How does a protein grip a surface where greasy side chains lie right beside acids and bases? It has to cover the hydrocarbon without leaving a buried charge stranded. That was the problem posed by our target, a DUF4440 domain-containing protein from Acidobacteriaceae.

Here is the target: MTFRGFLLIGCISVLGIPACHAQACPSTNTLPELIKALDDAVSGPGNKDRTCLRGLMAPDAKLIPVSKSPEGKWESQPLTVEDWVTRVAKRGDKEFYERQVKYSSQTFGQIAQIWSTFEIRPTPDGKAMARGINAIQAIREGPGDGSGWKVTQIIWKDESPGDPVRAKDLP

And here is the starting binder, a nanobody: EVQLVESGGGLVQPGGSLRLSCAASGGTLRDYAMGWFRQAPGKEREFVAAINVAISFTAYADSVKGRFTISADNSKNTAYLQMNSLKPEDTAVYYCAKFQAKEFDDWGQGTLVTVSS

Modelled complex:
């Protein structure tokens, strides 16, 4: 009659409630762990649960696409995390996969910046349909639940003829 | 805002060929990627092919690889989808879409392709 741990992990049945939880969000004790967690959290169906994405973001984090208007002007529209989640959910079940294929970083104590080449794929194993640069700023939060590297800002831009991804930023 | 107009759809027998066009008004193909998607009745819209001229990339869904070829003509601001060896399973409305900054943000109205005997 002892069911220790049944409510914490795995599929167990206590009081008729399935004990299958959503997978715990990944730790981000290192920048490589943060990068992998980001790739996983932004990928998949547009209407995917974004709990782990929110957990990777510092309070008031900004997500900033830089794009070219039809008139040829470079523009940006900073998004909150919730703005981004709402926008991406409009894709419905359509899947997109983002992967950082090469990155470098600088850290100083609790701050970091990461310069990362991203690729976007319409399928997990397919060829990339778009490539560009993520400029990521991160802060390391202190001890306790939720500690680790968190994103404060991501600015991104697609590769363009005037701004090719440089050889040093390619795998 | 970029306006996209698909054309070239129609009725074709199995094994036949069609070429779809996606003409863009506004912007330039060098500044964004173009994708083709299709939606059969009662099914979800699925990816078919994409081209990014700026970085010399093309991509294809496994179901069309080897049969379909995507290309672009920058002077006409137009993307093309050459569809060969067509099968009944290719019957769908084909949409083109502009992709920039990790989003599809402009879509055409679609062109119907019907593959049947």
């Amino acid at each position: 009659m002892t069911f220790r741990g049944f409510l914490l992990i795995g599929c167990i049945s206590v009081l008729g409630i399935p004990a299958c939880h959503a997978q715990a969000c990944p730790s981000t004790n290192t920048l490589p762990e943060l990068i992998k967690a980001l790739d996983d959290a932004v990928s998949g169906p547009g209407n995917k649960d974004r709990t782990c994405l929110r957990g990777l973001m510092a309070p008031d984090a900004k997500l900033i696409p830089v794009s070219k208007s039809p008139e040829g002007k470079w523009e940006s529209q900073p998004l909150t995390v919730e703005d981004w989640v709402t926008r991406v959910a409009k894709r419905g079940d359509k899947e997109f996969y983002e992967r950082q294929v090469k990155y470098s970083s600088q850290t100083f104590g609790q701050i970091a910046q990461i310069w990362s080449t991203f690729e976007i794929r319409p399928t997990p194993d397919g060829k990339a349909m778009a490539r560009g640069i993520n400029a990521i700023q991160a802060i390391r939060e202190g001890p306790g639940d939720g500690s680790g590297w968190k994103v404060t800002q991501i600015i991104w831009k697609d590769e363009s003829p005037g701004d090719p991804v440089r050889a040093k930023d390619l795998p | 805002e970029v306006q996209l107009v698909e054309s070239g759809g129609g009725l074709v027998q199995p094994g036949g060929s069609l070429r779809l066009s996606c003409a863009a008004s506004g912007g330039t193909l060098r500044d964004y990627a173009m994708g083709w998607f299709r939606q059969a009745p009662g099914k979800e819209r699925e990816f078919v092919a994409a081209i990014n001229v700026a970085i010399s990339f093309t991509a294809y869904a496994d179901s069309v690889k080897g049969r379909f070829t995507i290309s672009a003509d920058n002077s006409k601001n137009t993307a093309y989808l050459q569809m060969n060896s067509l099968k009944p399973e290719d019957t769908a409305v084909y949409y083109c879409a502009k992709f920039q900054a990790k989003e599809f943000d402009d879509w055409g109205q679609g062109t119907l392709v019907t593959v049947s005997s």

Numbering runs sequentially along each chain, without an antibody scheme. Nothing was measured: the structures were predicted, and every verdict on binding reflects a model's assessment of the interface.

At the start, the binder's CDR3 lay against the target's strands, with K102 reaching toward the target's E98. CDR1 met the target around K68, and CDR2 near M129 and P161. Each mutant was built from the running best and compared with it, and its swaps were dropped unless I say otherwise.

The first mutant, L29I with A54L, ranked better. In CDR2, leucine kept alanine's contacts with the target's S160 and P161 and reached E159 too, while CDR1 position 29 had no lasting contact either way. The extra reach may have helped, but the swaps came together, and both were kept.

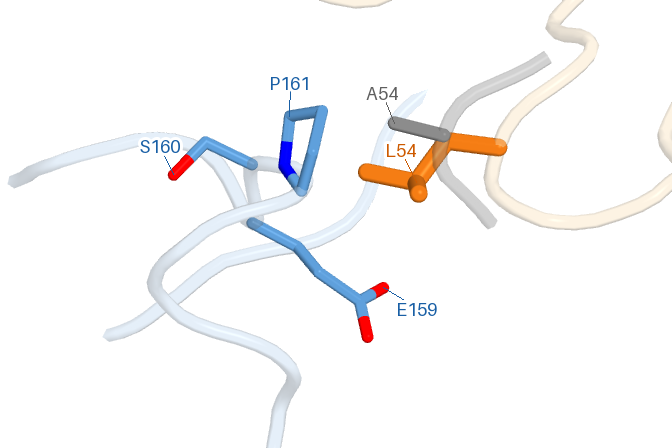
A54L beside E159, S160 and P161, with the old side chain gray, the new one orange and target residues blue. Only one of the repeated predictions is pictured each time, with dashes for its possible hydrogen bonds; the text goes by what most predictions agree on, which may be fewer bonds.

With F99L and E103D in CDR3, predicted binding was far weaker. Leucine still met the target's F96 and M129 but lost I120 and A130, and the shorter acid only grazed the target's R87 and R91. Either shortening could have loosened the fit.

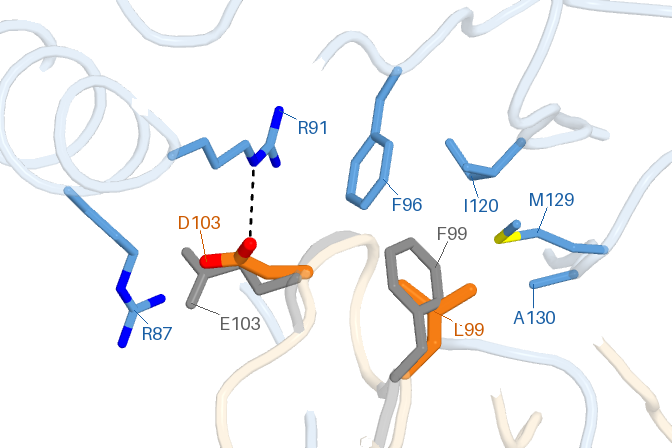
F99L and E103D with the target's R87, R91, F96, I120, M129 and A130.

R30S in CDR1 and D105S in CDR3 underperformed in silico. Position 30 brushed the target's P161 before and after, and 105 never held a contact, so the contacts offered no explanation.

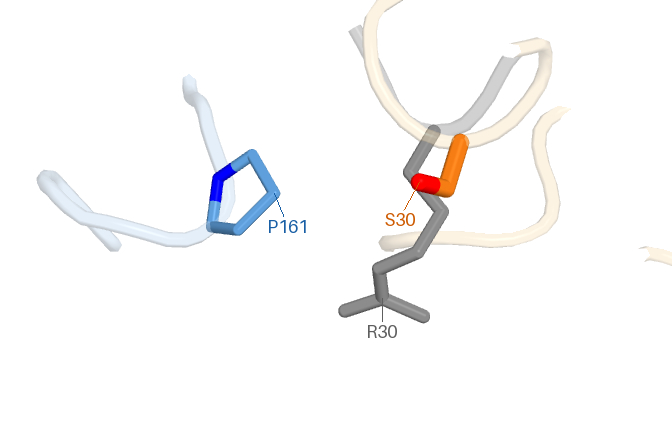
R30S near the target's P161.

F104W, alone in CDR3, was expected to help, and it joined the running best. Tryptophan stayed against the target's M129 but gave up F96, which the binder's K102 now touched. Perhaps the larger ring let its neighbours settle more snugly.

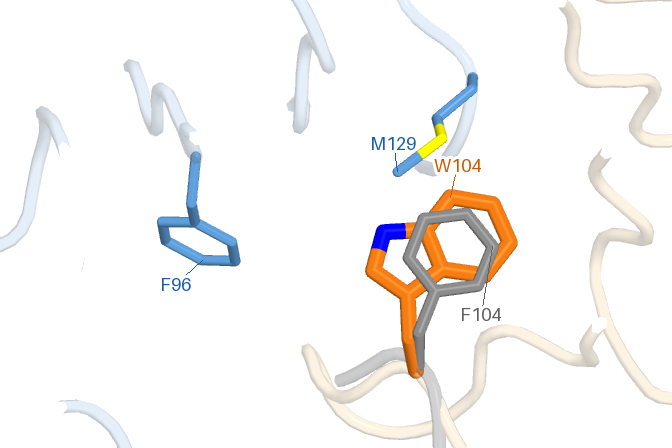
F104W with the target's F96 and M129.

G26L with A101T ranked worse. The CDR1 leucine leaned on the target's P70. In CDR3, threonine gained the target's P65, S67 and R87, but position 101 lost its backbone hydrogen bond to W156. Elsewhere, contacts with the target's K68, K94 and P122 disappeared as others formed, suggesting that the binder had shifted.

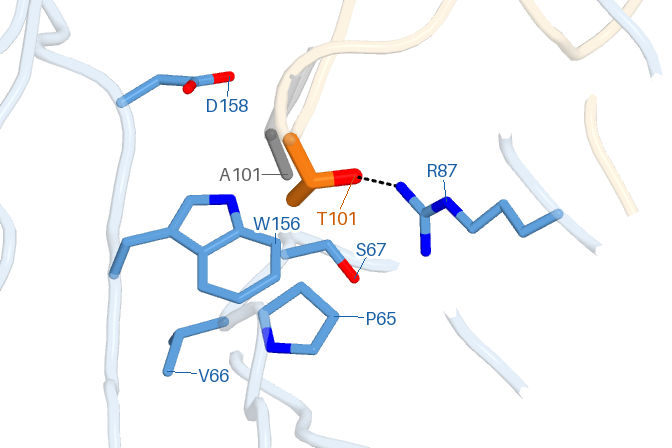
A101T among the target's P65, S67, R87, W156 and D158.

D31Y and N52L made the nanobody much less likely to bind, by the model. In CDR1, tyrosine still touched the target's K68 but could not form aspartate's salt bridge. In CDR2, leucine had no polar group to replace asparagine's hydrogen bond to the backbone of the target's M129. Either loss might have been costly.

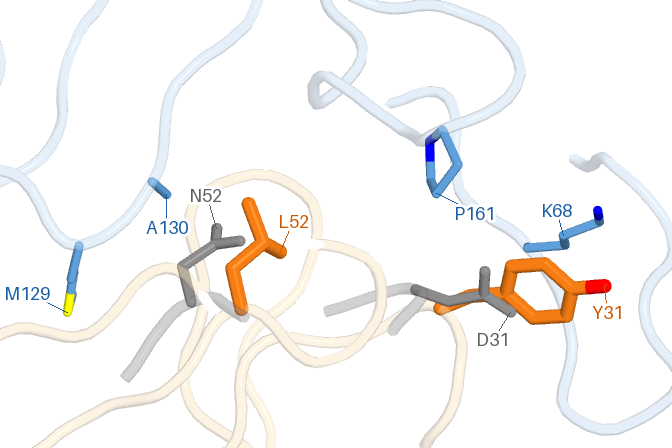
D31Y and N52L with the target's K68, M129, A130 and P161.

T58S in CDR2, together with K102V, ranked far worse, and the model could not place the binder reliably. The threonine had only skimmed the target. The lysine had run its hydrocarbon along the target's F96, F118, I120 and W156, paired its charge with E98 and hydrogen-bonded to N134. Valine has neither that reach nor that charge, making it the likelier culprit.

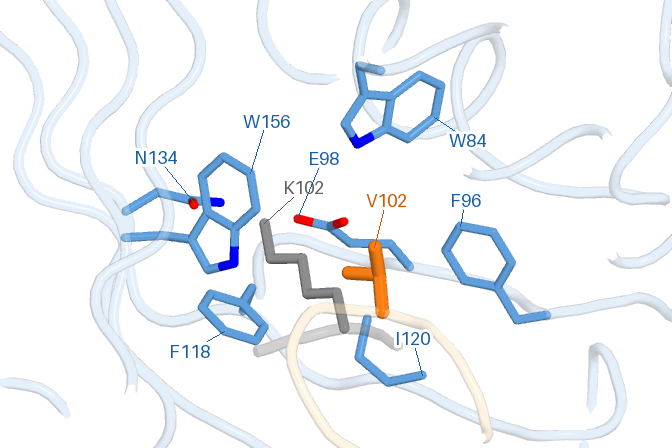
K102V with nearby target residues, including F96, E98, F118, I120, N134 and W156.

R30H with K102R was expected to hurt badly. Histidine rested on the target's P161, and arginine preserved the salt bridge to E98 but lost N134 and F96. Charge alone may not suffice there, although the histidine could share the blame.

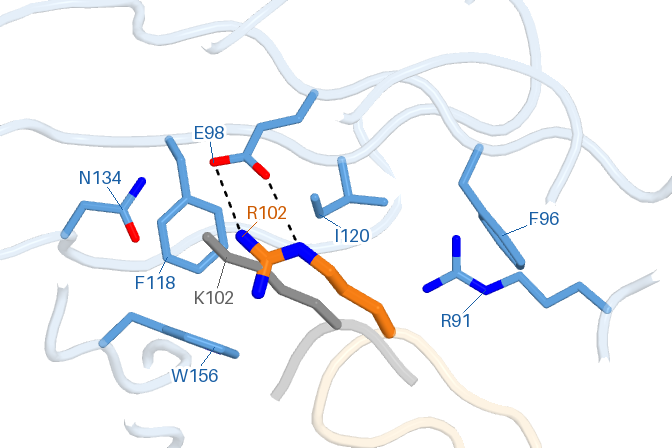
K102R among the target's R91, F96, E98, F118, I120, N134 and W156.

N52K by itself gave much weaker predicted binding. Lysine scarcely met the target's M129 and A130, the hydrogen bond to the M129 backbone vanished, and the binder's D31 lost its salt bridge too. This single swap isolated the asparagine's value, which probably lay in a short amide suited to an exposed backbone.

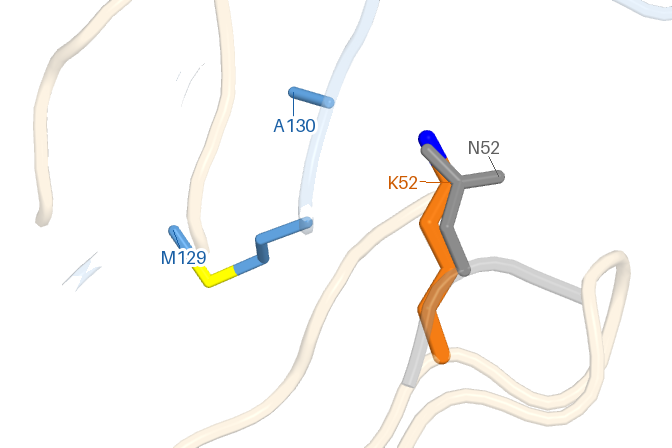
N52K beside the target's M129 and A130.

N52Q and T58V underperformed by a wide margin in silico. Position 58 remained peripheral. Glutamine offered the same amide one carbon farther out, yet missed the hydrogen bond to the target's M129, so length apparently mattered as well.

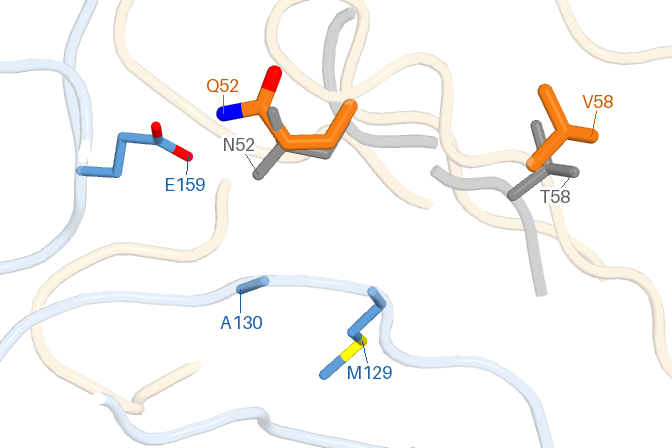
N52Q and T58V with the target's M129, A130 and E159.

The mutant carrying K102T and W104I ranked far worse. It yielded no trustworthy arrangement from which to read new contacts. Threonine presumably could not replace lysine's link to the target's E98, but the ring against the target's M129 had been removed as well.

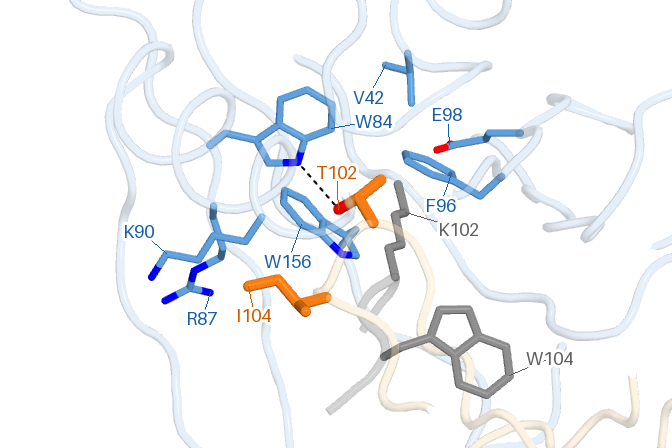
K102T and W104I with nearby target residues, including R87, F96, E98 and W156.

L54P with D105S outperformed the running best in silico, and both swaps were carried forward. Proline retained only the target's P161, releasing E159 and S160, and position 105 still had no stable partner. The binder's F57 gained the target's A130, while its E103 lost a salt bridge to R91. Proline may have stiffened CDR2 usefully, but neither swap was tested alone.

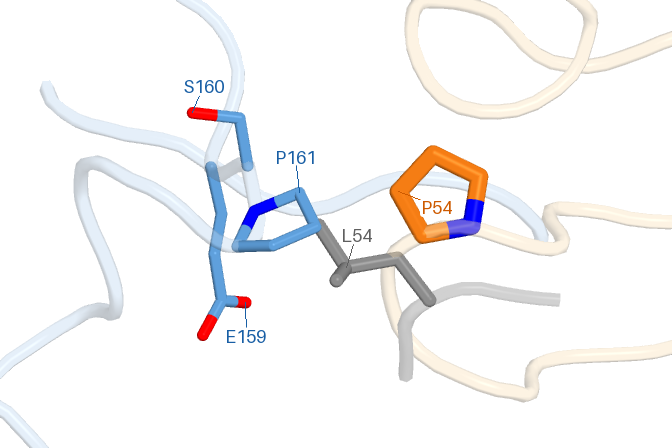
L54P next to the target's E159, S160 and P161.

For F57M with F99T, predicted binding was weaker. The CDR2 methionine followed the target's A128 through A130 but lost R131. Threonine at 99 abandoned the target's F96, I120 and A130 and hardly reached M129. Losing these rings probably left the patch less well covered.

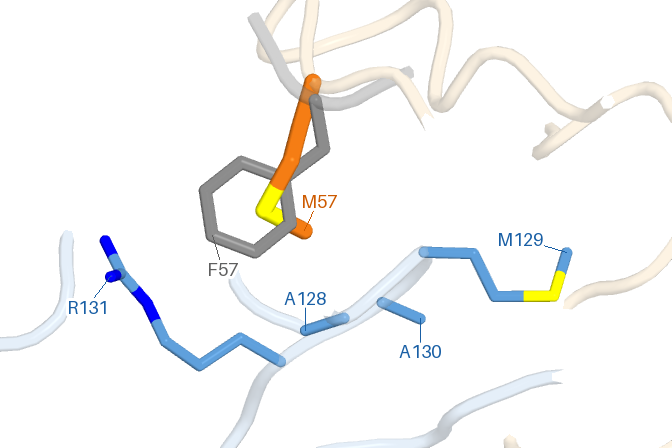
F57M along the target's A128, M129, A130 and R131.

T28S ranked about the same. Neither side chain at this CDR1 position engaged the target consistently, so removing a methyl group presumably cost little.

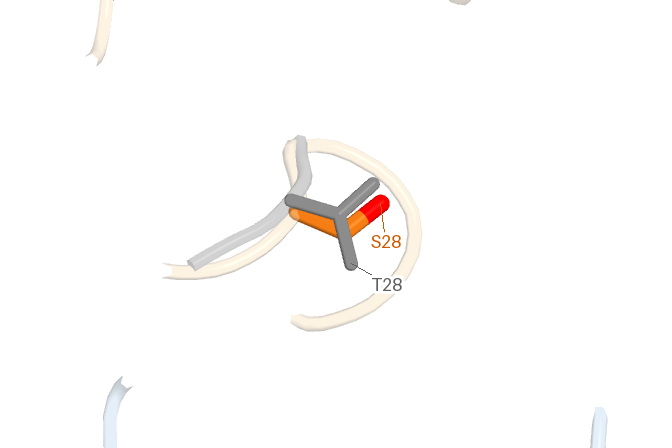
T28S, with no target residue close enough to be drawn.

By the model, D31G with F99P was far less likely to bind, and its placement was uncertain. The swaps removed the acid paired with the target's K68 and the ring covering its F96, I120, M129 and A130. Glycine and proline could also have reshaped both loops.

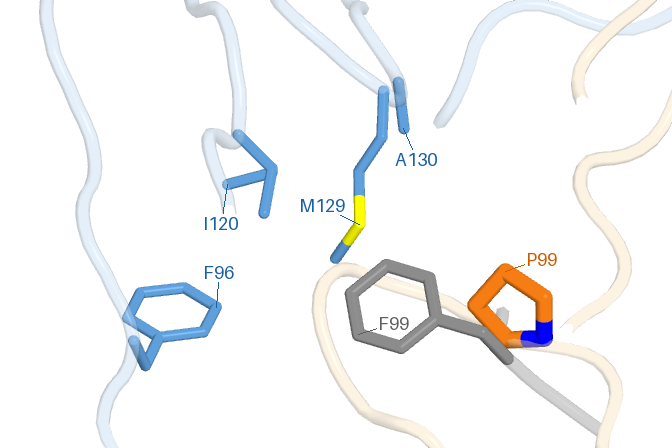
F99P with the target's F96, I120, M129 and A130.

A33Y with F99W ranked much worse. Tryptophan kept phenylalanine's partners, and the CDR1 tyrosine pressed against the target's M129 and A130. However, the binder's A50 and I55 lost contacts, and N52 lost its hydrogen bond. I would infer that the added bulk crowded CDR2 away.

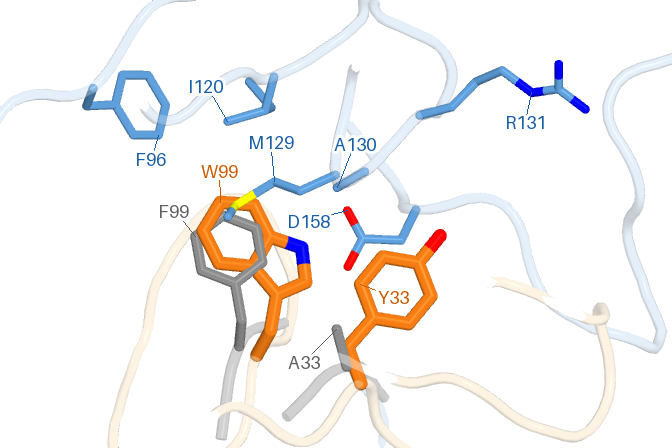
F99W and A33Y with the target's F96, I120, M129, A130, R131 and D158.

I55L and S56D in CDR2 left predicted binding essentially unchanged. Leucine held the target's E159 but let go of A130, and position 56 stayed out of steady contact. This edge seemed tolerant of modest changes.

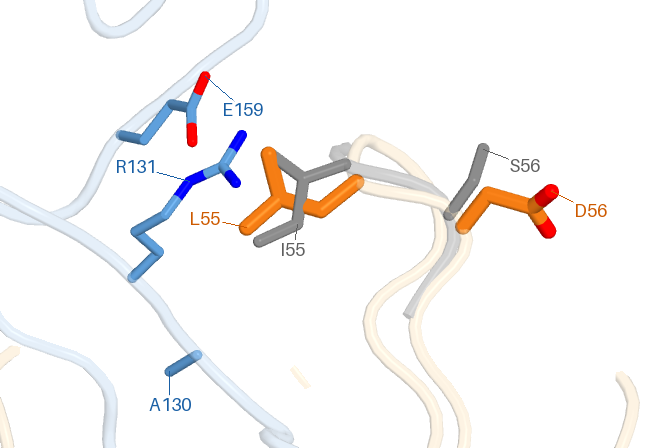
I55L and S56D near the target's A130, R131 and E159.

N52Y with F57S underperformed heavily in silico. Tyrosine lay against the target's M129, A130 and E159, trading the hydrogen bond to the M129 backbone for one to the E159 backbone. Serine bonded to the backbone of the target's A128 but surrendered the ring's broad contact, and the binder's I55 came away. The new hydrogen bonds apparently did not make up for what was lost.

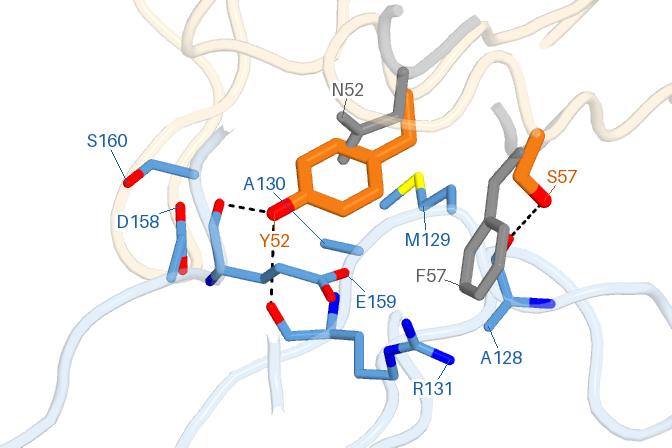
N52Y and F57S with the target's A128 through R131 and D158 through S160.

The best design overall was therefore the one that emerged from L54P with D105S. Relative to the start it carried L29I, A54P, F104W and D105S, and it ranked far better, with a confidently predicted interface.

Here is its sequence: EVQLVESGGGLVQPGGSLRLSCAASGGTIRDYAMGWFRQAPGKEREFVAAINVPISFTAYADSVKGRFTISADNSKNTAYLQMNSLKPEDTAVYYCAKFQAKEWSDWGQGTLVTVSS

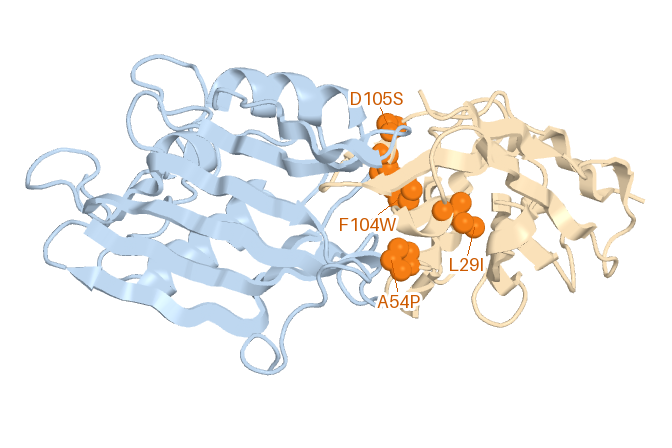
The final complex, with the target pale blue, the binder pale orange and side chains that differ from the start shown as orange spheres.

So what did this target want? The predictions favored lysine at binder position 102, long enough to cross the target's aromatic residues and meet E98 and N134. They favored asparagine at 52, bonded to the target's M129 backbone. Around that methionine they favored rings on the binder: phenylalanine at 57 and 99, and tryptophan at 104. The best design also kept the binder's D31 and E103 opposite the target's K68 and R87, a small alanine at 101 with its backbone bonded to the target, and proline at 54 against the target's P161.

Only the preferences at 52 and 104 rested on single swaps; the rest were inferred from pairs. With that caution, the predictions argued against replacing the binder's K102 or N52, even with close relatives, against shrinking its rings, and against adding bulk at 33 and 99 together. Extra contacts were not favored for their own sake, especially when established hydrogen bonds were lost along the way.